Client: The target is a bacterial MarR family transcriptional regulator: MSGATNPPWLTAEQQRIWRSCLAGVARIDSHLNLALAEFGLDLNEYEILVTLSESDDHSLRMSDLAQRVYQSRSRLTHTAKRMEEQGLLRRERANDDRRGVVASLTDEGMALLVEAAPTHVRSVRDILIDVATPDDLRALGRVMGAVLEVAD

The starting minibinder has 86 residues: SREEFELEDARQWLRLVRELVRFFEKFHRKKVRRLGENGLGGGVEKAEREFRRQMKRVGRRYHRVARKNFPDNPELIRQLSKLFDR

Folding the sequences together gives this model.
Amino acid sequence: MSGATNPPWLTAEQQRIWRSCLAGVARIDSHLNLALAEFGLDLNEYEILVTLSESDDHSLRMSDLAQRVYQSRSRLTHTAKRMEEQGLLRRERANDDRRGVVASLTDEGMALLVEAAPTHVRSVRDILIDVATPDDLRALGRVMGAVLEVAD
Amino acid sequence: SREEFELEDARQWLRLVRELVRFFEKFHRKKVRRLGENGLGGGVEKAEREFRRQMKRVGRRYHRVARKNFPDNPELIRQLSKLFDR
Repeated sequence: MSGATNPPWLTAEQQRIWRSCLAGVARIDSHLNLALAEFGLDLNEYEILVTLSESDDHSLRMSDLAQRVYQSRSRLTHTAKRMEEQGLLRRERANDDRRGVVASLTDEGMALLVEAAPTHVRSVRDILIDVATPDDLRALGRVMGAVLEVAD
Repeated sequence: SREEFELEDARQWLRLVRELVRFFEKFHRKKVRRLGENGLGGGVEKAEREFRRQMKRVGRRYHRVARKNFPDNPELIRQLSKLFDR
């Protein structure tokens, strides 16, 4: 694995895996966004709808939402503004200034999520779930779980 | 198999539809409570009629989604009908 002190470069196999990972992520992203386009959604917007739907009162502070969807606060704010203009969510300042801005799912946002979900799940199966063995999927889950734990 | 995943997907989707219905019911109950507190009994009857119309419209919408995405699943159609025929 590691050399005596500090290996400088990836091995040939590690480099191949890394390049495949980058290309695969881009391919998955493109595929999922194409499927969601018929609903006027992109993947980031869909994940915001899902995350809010799973939260208490279908609401989250913007800082918590950003953390859960793995986006910067500024990127999330931009996307949420568009979604609010579409009527899919509402943003309100909490009564307590310490709580900041709260995003809440609207009836139309929930309805759009319910409408799009079957198509989205099918597209996830087509691009990732059905192309791998169960063992490989479990290994992928472990690898991605480890990545998510890396400290900033 | 794909067929097994599609049956489980239909069950998962139905759970999501049930959650949406609960969301609409919660909002409706808050509206009716507010009208009752303000002594507007005629408004309550109107709100009940509007809610029933909304549920019929939502029901037709999700029957279309079900037929498009889960063809040949009569159990799902039957469950959707029960959910929206209250």

Where do they meet?

Consultant: Two binder helices lie along the target's helical stretch from D107 to R125, where charged residues flank the nonpolar M110, A111, V114 and P118. All structures and binding changes here are computed, not measured.

Client: What does D9→M/F70→W do to binding?

Consultant: It strengthens predicted binding, so this variant becomes the reference for comparison. Position 9, in the first helix, trades a salt bridge with target R125 for packing against target P118, V121 and R122. Loop residue 70 still meets target P118. Added nonpolar contact may help, but the pose also shifts, and neither replacement is isolated.

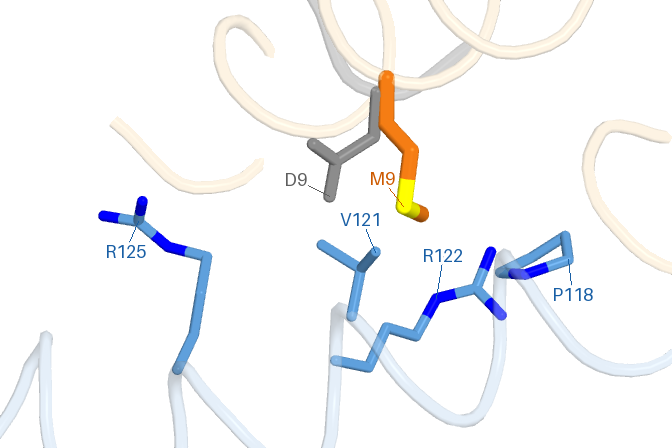
D9→M near target P118, V121, R122 and R125, with the old side chain gray, the new orange and target residues blue. Dashes in these pictures mark polar contacts in a single prediction; the text follows the consensus of the predictions, so the two can differ.

Client: What would you expect from F27→N?

Consultant: Expect much stronger binding; this becomes the reference. F27, in the first helix, has no steady partner, whereas asparagine hydrogen-bonds to target D107. An amide probably suits that carboxylate better than a nonpolar ring does.

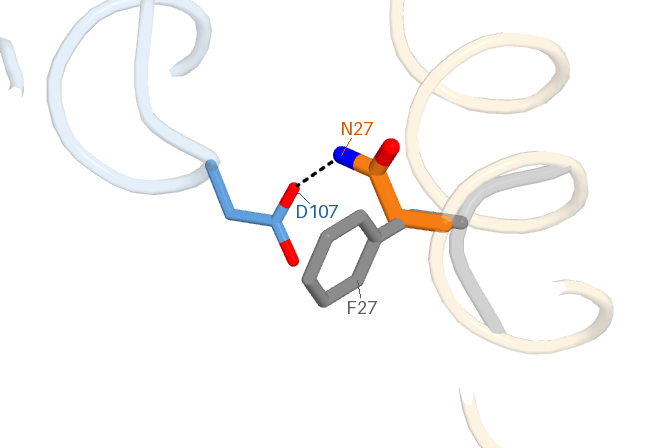
F27→N near target D107, with the old binder laid onto the new pose.

Client: Explain what W13→L/W70→Y does.

Consultant: It greatly impairs predicted binding. W13 covers target V114 and P118 and hydrogen-bonds to the V114 backbone; leucine only grazes them and has no side-chain donor. Residue 70 also moves from target P118 to R122, so either replacement could contribute.

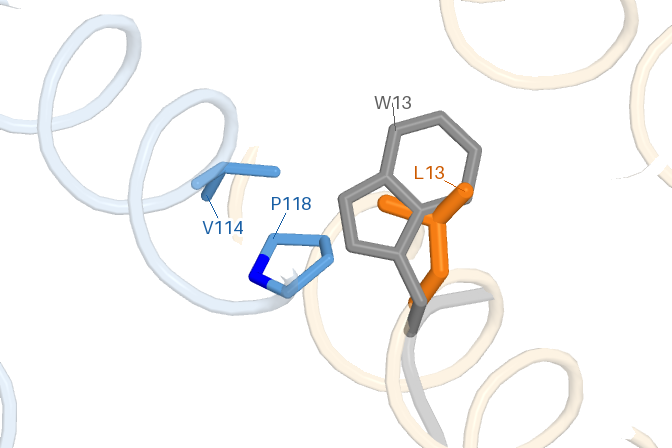
W13→L near target V114 and P118.

Client: Does binding go down after M9→S/K68→S/W70→V?

Consultant: Yes, it is predicted to go down. The shorter side chains give up M9's packing on target P118, V121 and R122, K68's salt bridge with target E38, and W70's contact with target P118. They probably lack the reach.

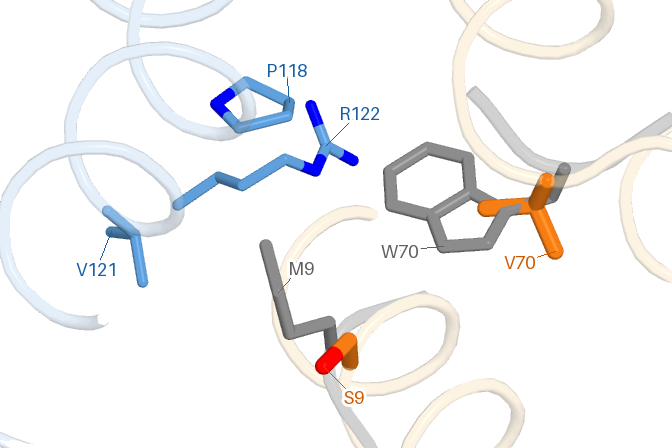
M9→S/W70→V near target P118, V121 and R122.

Client: Does the binder bind better with K26→R/Y62→F/V65→A?

Consultant: No, about the same in the prediction, so the reference stays. Position 26 loses its salt bridge with target D57, and A65 scarcely reaches target E115. F62 loses tyrosine's hydrogen bond to the target A111 backbone but keeps the ring contacts, which may matter more.

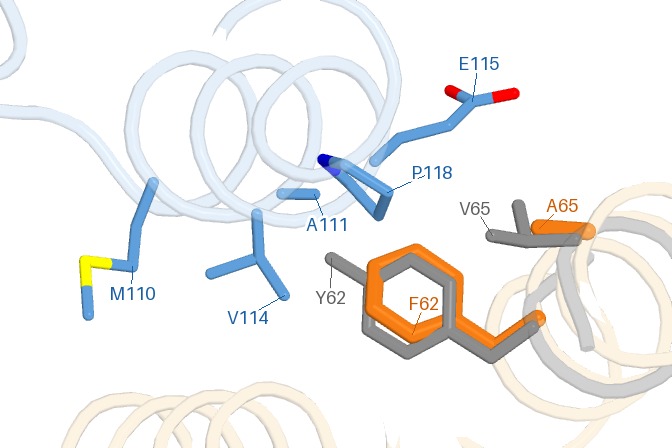
Y62→F/V65→A near target M110, A111, V114, E115 and P118.

Client: What does L16→Y/N27→H/R61→Y do?

Consultant: It sharply weakens predicted binding. In the reference, L16 touches target V114, N27 bonds to target D107, and R61 pairs with target E108 and E115. The variant cannot be placed reliably, so its contacts offer no explanation.

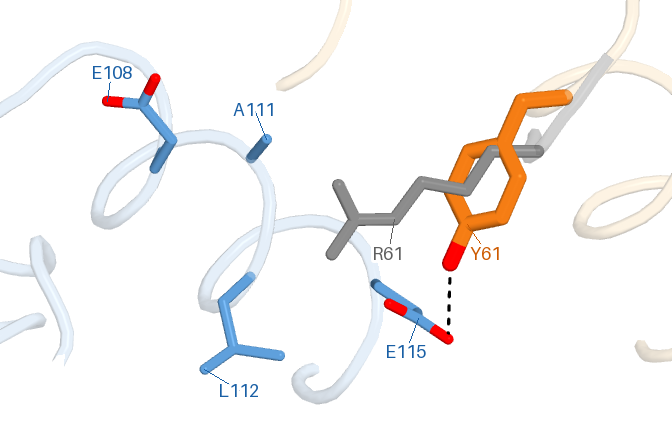
R61→Y with target E108, A111, L112 and E115.

Client: What would you expect from R2→A/Y62→W/N69→Y?

Consultant: Expect much weaker binding. Position 2 has no steady contact either way. In the second helix, W62 loses target E115, while Y69 switches its hydrogen bond from target R122 to T119. N27's bond to target D107 also disappears, suggesting that the larger rings disturb the fit farther away.

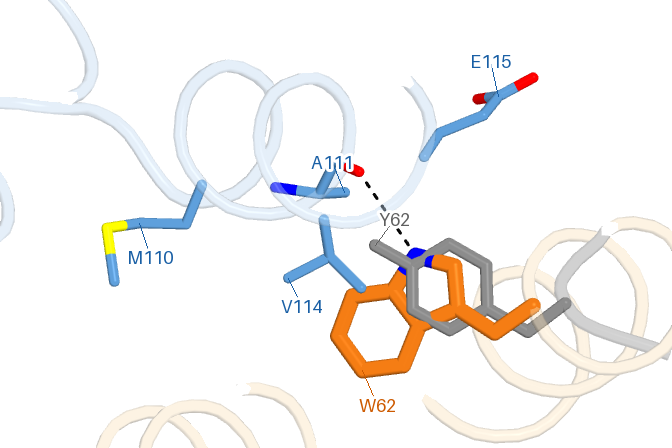
Y62→W near target M110, A111, V114 and E115.

Client: Explain what V65→A does alone.

Consultant: It leaves predicted binding essentially unchanged. Valine rests against target E115 and alanine only brushes it, so that contact seems to contribute little.

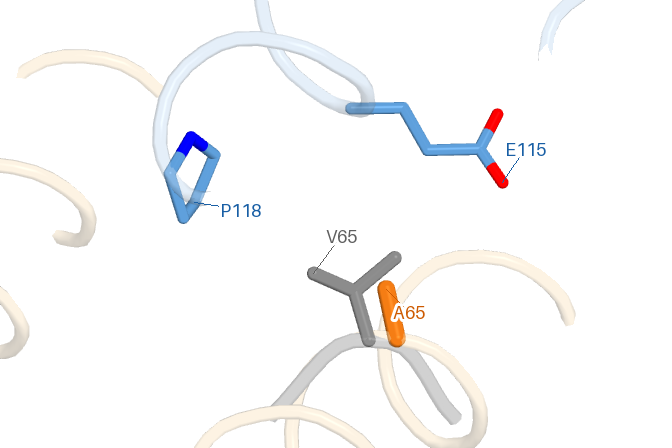
V65→A near target E115 and P118.

Client: Does binding go down after L20→A/G36→R/Q54→F?

Consultant: No, it is predicted to go up, and this becomes the reference. A20 keeps target M110 but releases A111 and V114, while binder F24 and V58 gain contact with target A111, perhaps using the freed room. Position 54 exchanges a hydrogen bond with target D107 for ring packing, and position 36 has no steady partner before or after. No single replacement can take the credit.

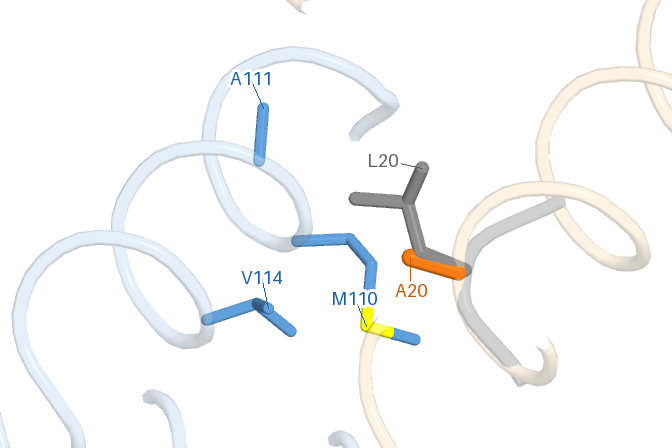
L20→A near target M110, A111 and V114.

Client: Is binding better with F5→D/R57→K?

Consultant: No, it is predicted to be about the same. F5's contact with target R125 disappears, apparently at little cost, and neither side chain at 57 steadily engages the target.

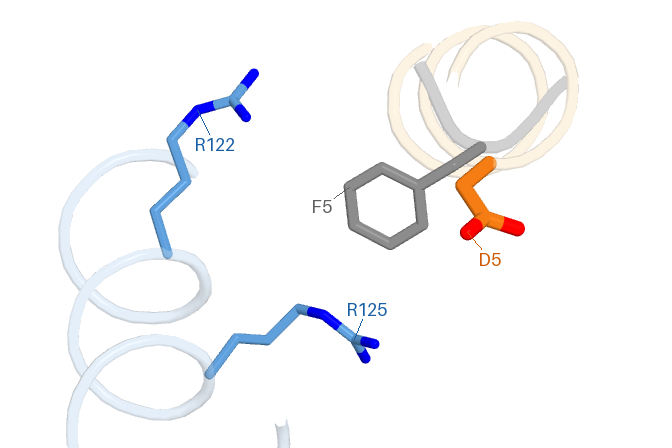
F5→D near target R122 and R125.

Client: What does F23→M/N69→E do?

Consultant: Nothing notable; predicted binding holds steady. Methionine, also nonpolar, covers target H58, L105, T106 and M110 as phenylalanine does. At 69, a hydrogen bond with target R122 becomes a salt bridge, preserving the partnership.

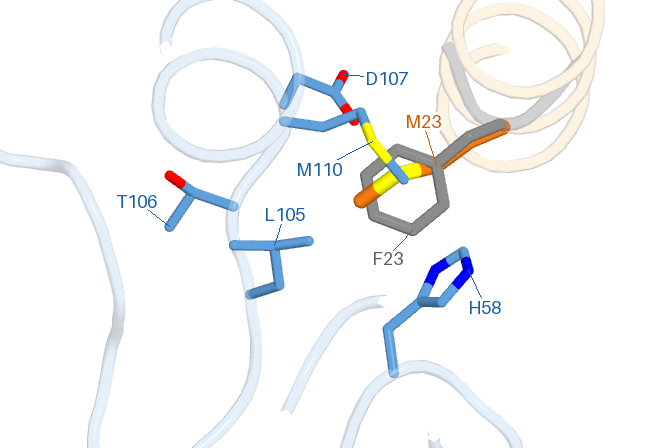
F23→M near target H58, L105, T106, D107 and M110.

Client: What would you expect from Y62→F alone?

Consultant: Expect roughly unchanged binding. The bond to the target A111 backbone goes, but the ring still lies against target A111, V114 and E115. The hydroxyl appears dispensable.

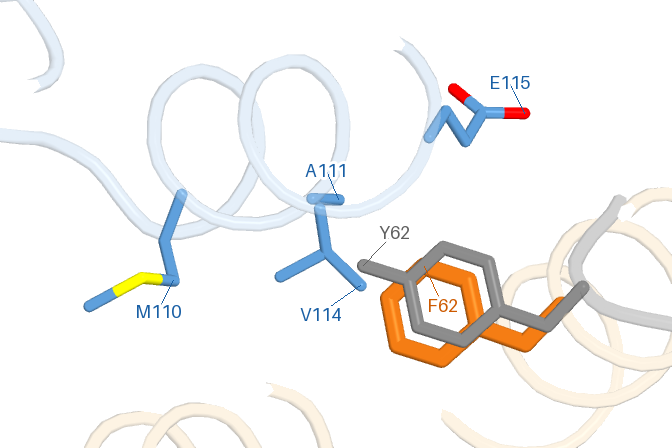
Y62→F near target M110, A111, V114 and E115.

Client: Explain what L16→S/A20→R/N27→S does.

Consultant: It severely impairs predicted binding. S16 nearly loses target V114, and S27 no longer bonds to target D107. R20 gains a hydrogen bond to target S53 but puts a long, charged side chain against the target's nonpolar M110 and V114. Any of these could contribute.

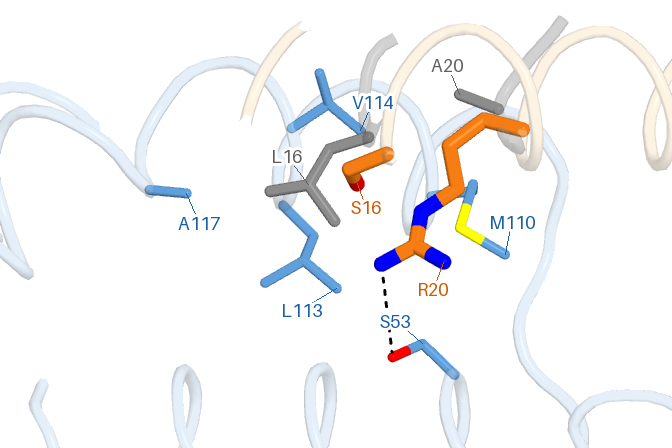
A20→R/L16→S near target S53, M110, L113, V114 and A117.

Client: Does binding go down after E6→D/L16→F/Y62→F?

Consultant: No, it stays level in the prediction. D6 preserves the salt bridge with target R122. F16 extends beyond target V114 to L113 and A117, while F62 keeps target A111 and V114 but loses the hydrogen bond and E115. These changes may be minor or may cancel.

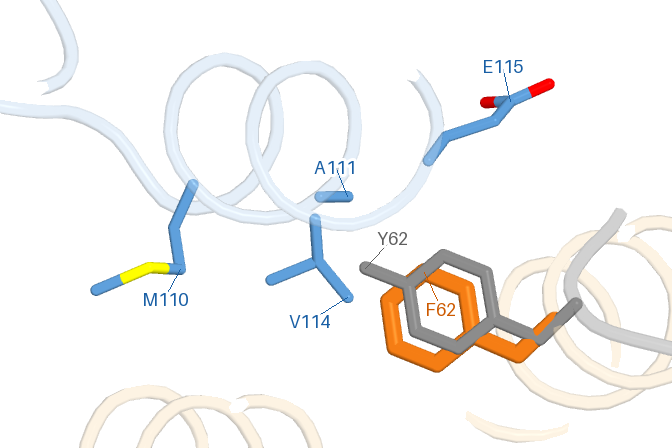
Y62→F near target M110, A111, V114 and E115.

Client: Is binding better with M9→Y/V17→M/F23→H?

Consultant: No, it is predicted to be worse. Y9 adds hydrogen bonds to the target backbone at P118 and R122, and residue 17 still only skims target V114. H23 bonds to target H58 and D107 but leaves L105 and T106. The new bonds may not repay the lost packing and the cost of burying polar groups.

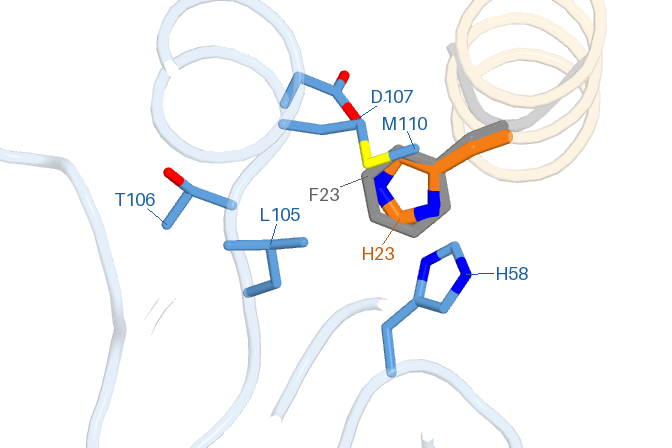
F23→H near target H58, L105, T106, D107 and M110.

Client: What does R61→H/V65→A do?

Consultant: Predicted binding holds steady. H61 replaces salt bridges to target E108 and E115 with a hydrogen bond to E115, and A65 largely withdraws from target E115 and P118. Binder R57 now pairs with target E108, which may compensate.

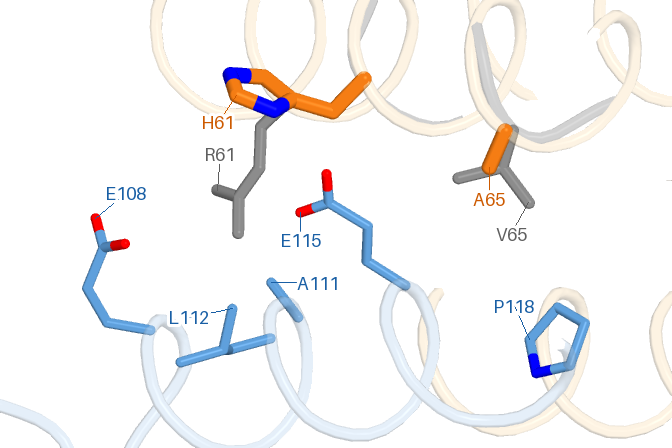
R61→H/V65→A near target E108, A111, L112, E115 and P118.

Client: What would you expect from M9→E?

Consultant: Expect little change in binding. Methionine's packing against target V121 and R122 gives way to a salt bridge with R122, while binder E6 loses its own bridge there. One acid seems simply to substitute for another.

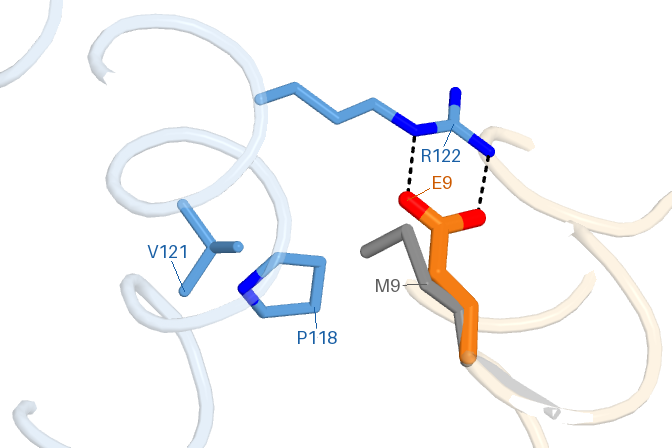
M9→E near target P118, V121 and R122.

Client: Which variant ranks best overall?

Consultant: The one carrying D9→M/L20→A/F27→N/G36→R/Q54→F/F70→W, with a confidently modelled interface and far better predicted binding than the start: SREEFELEMARQWLRLVREAVRFFEKNHRKKVRRLRENGLGGGVEKAEREFRRFMKRVGRRYHRVARKNWPDNPELIRQLSKLFDR

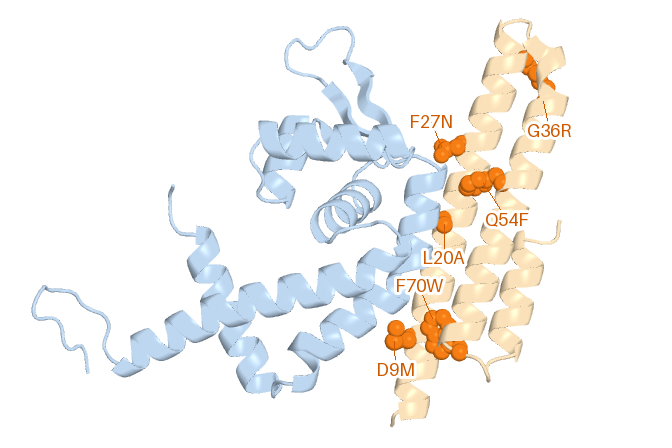
The final complex, with the target pale blue, the binder pale orange and side chains that differ from the start as orange spheres.

Client: What does this target want from a binder?

Consultant: The predictions favor nonpolar cover from target M110 to P118, with polar partners at the edges. The clearest single preference is binder N27, hydrogen-bonding to target D107. Evidence from combined replacements supports tryptophan at 13 and 70, leucine or phenylalanine at 16, alanine at 20 alongside F54, and phenylalanine or methionine at 23. Position 62 accepts tyrosine or phenylalanine, 9 accepts methionine or glutamate, and 5 and 65 tolerate smaller side chains.

The predictions disfavor combinations that shorten the side chains around target V114 and P118, put arginine at 20 or histidine at 23, enlarge 62 and 69 together, or sacrifice N27's bond. They favor keeping the nonpolar fit over adding hydrogen bonds at its expense.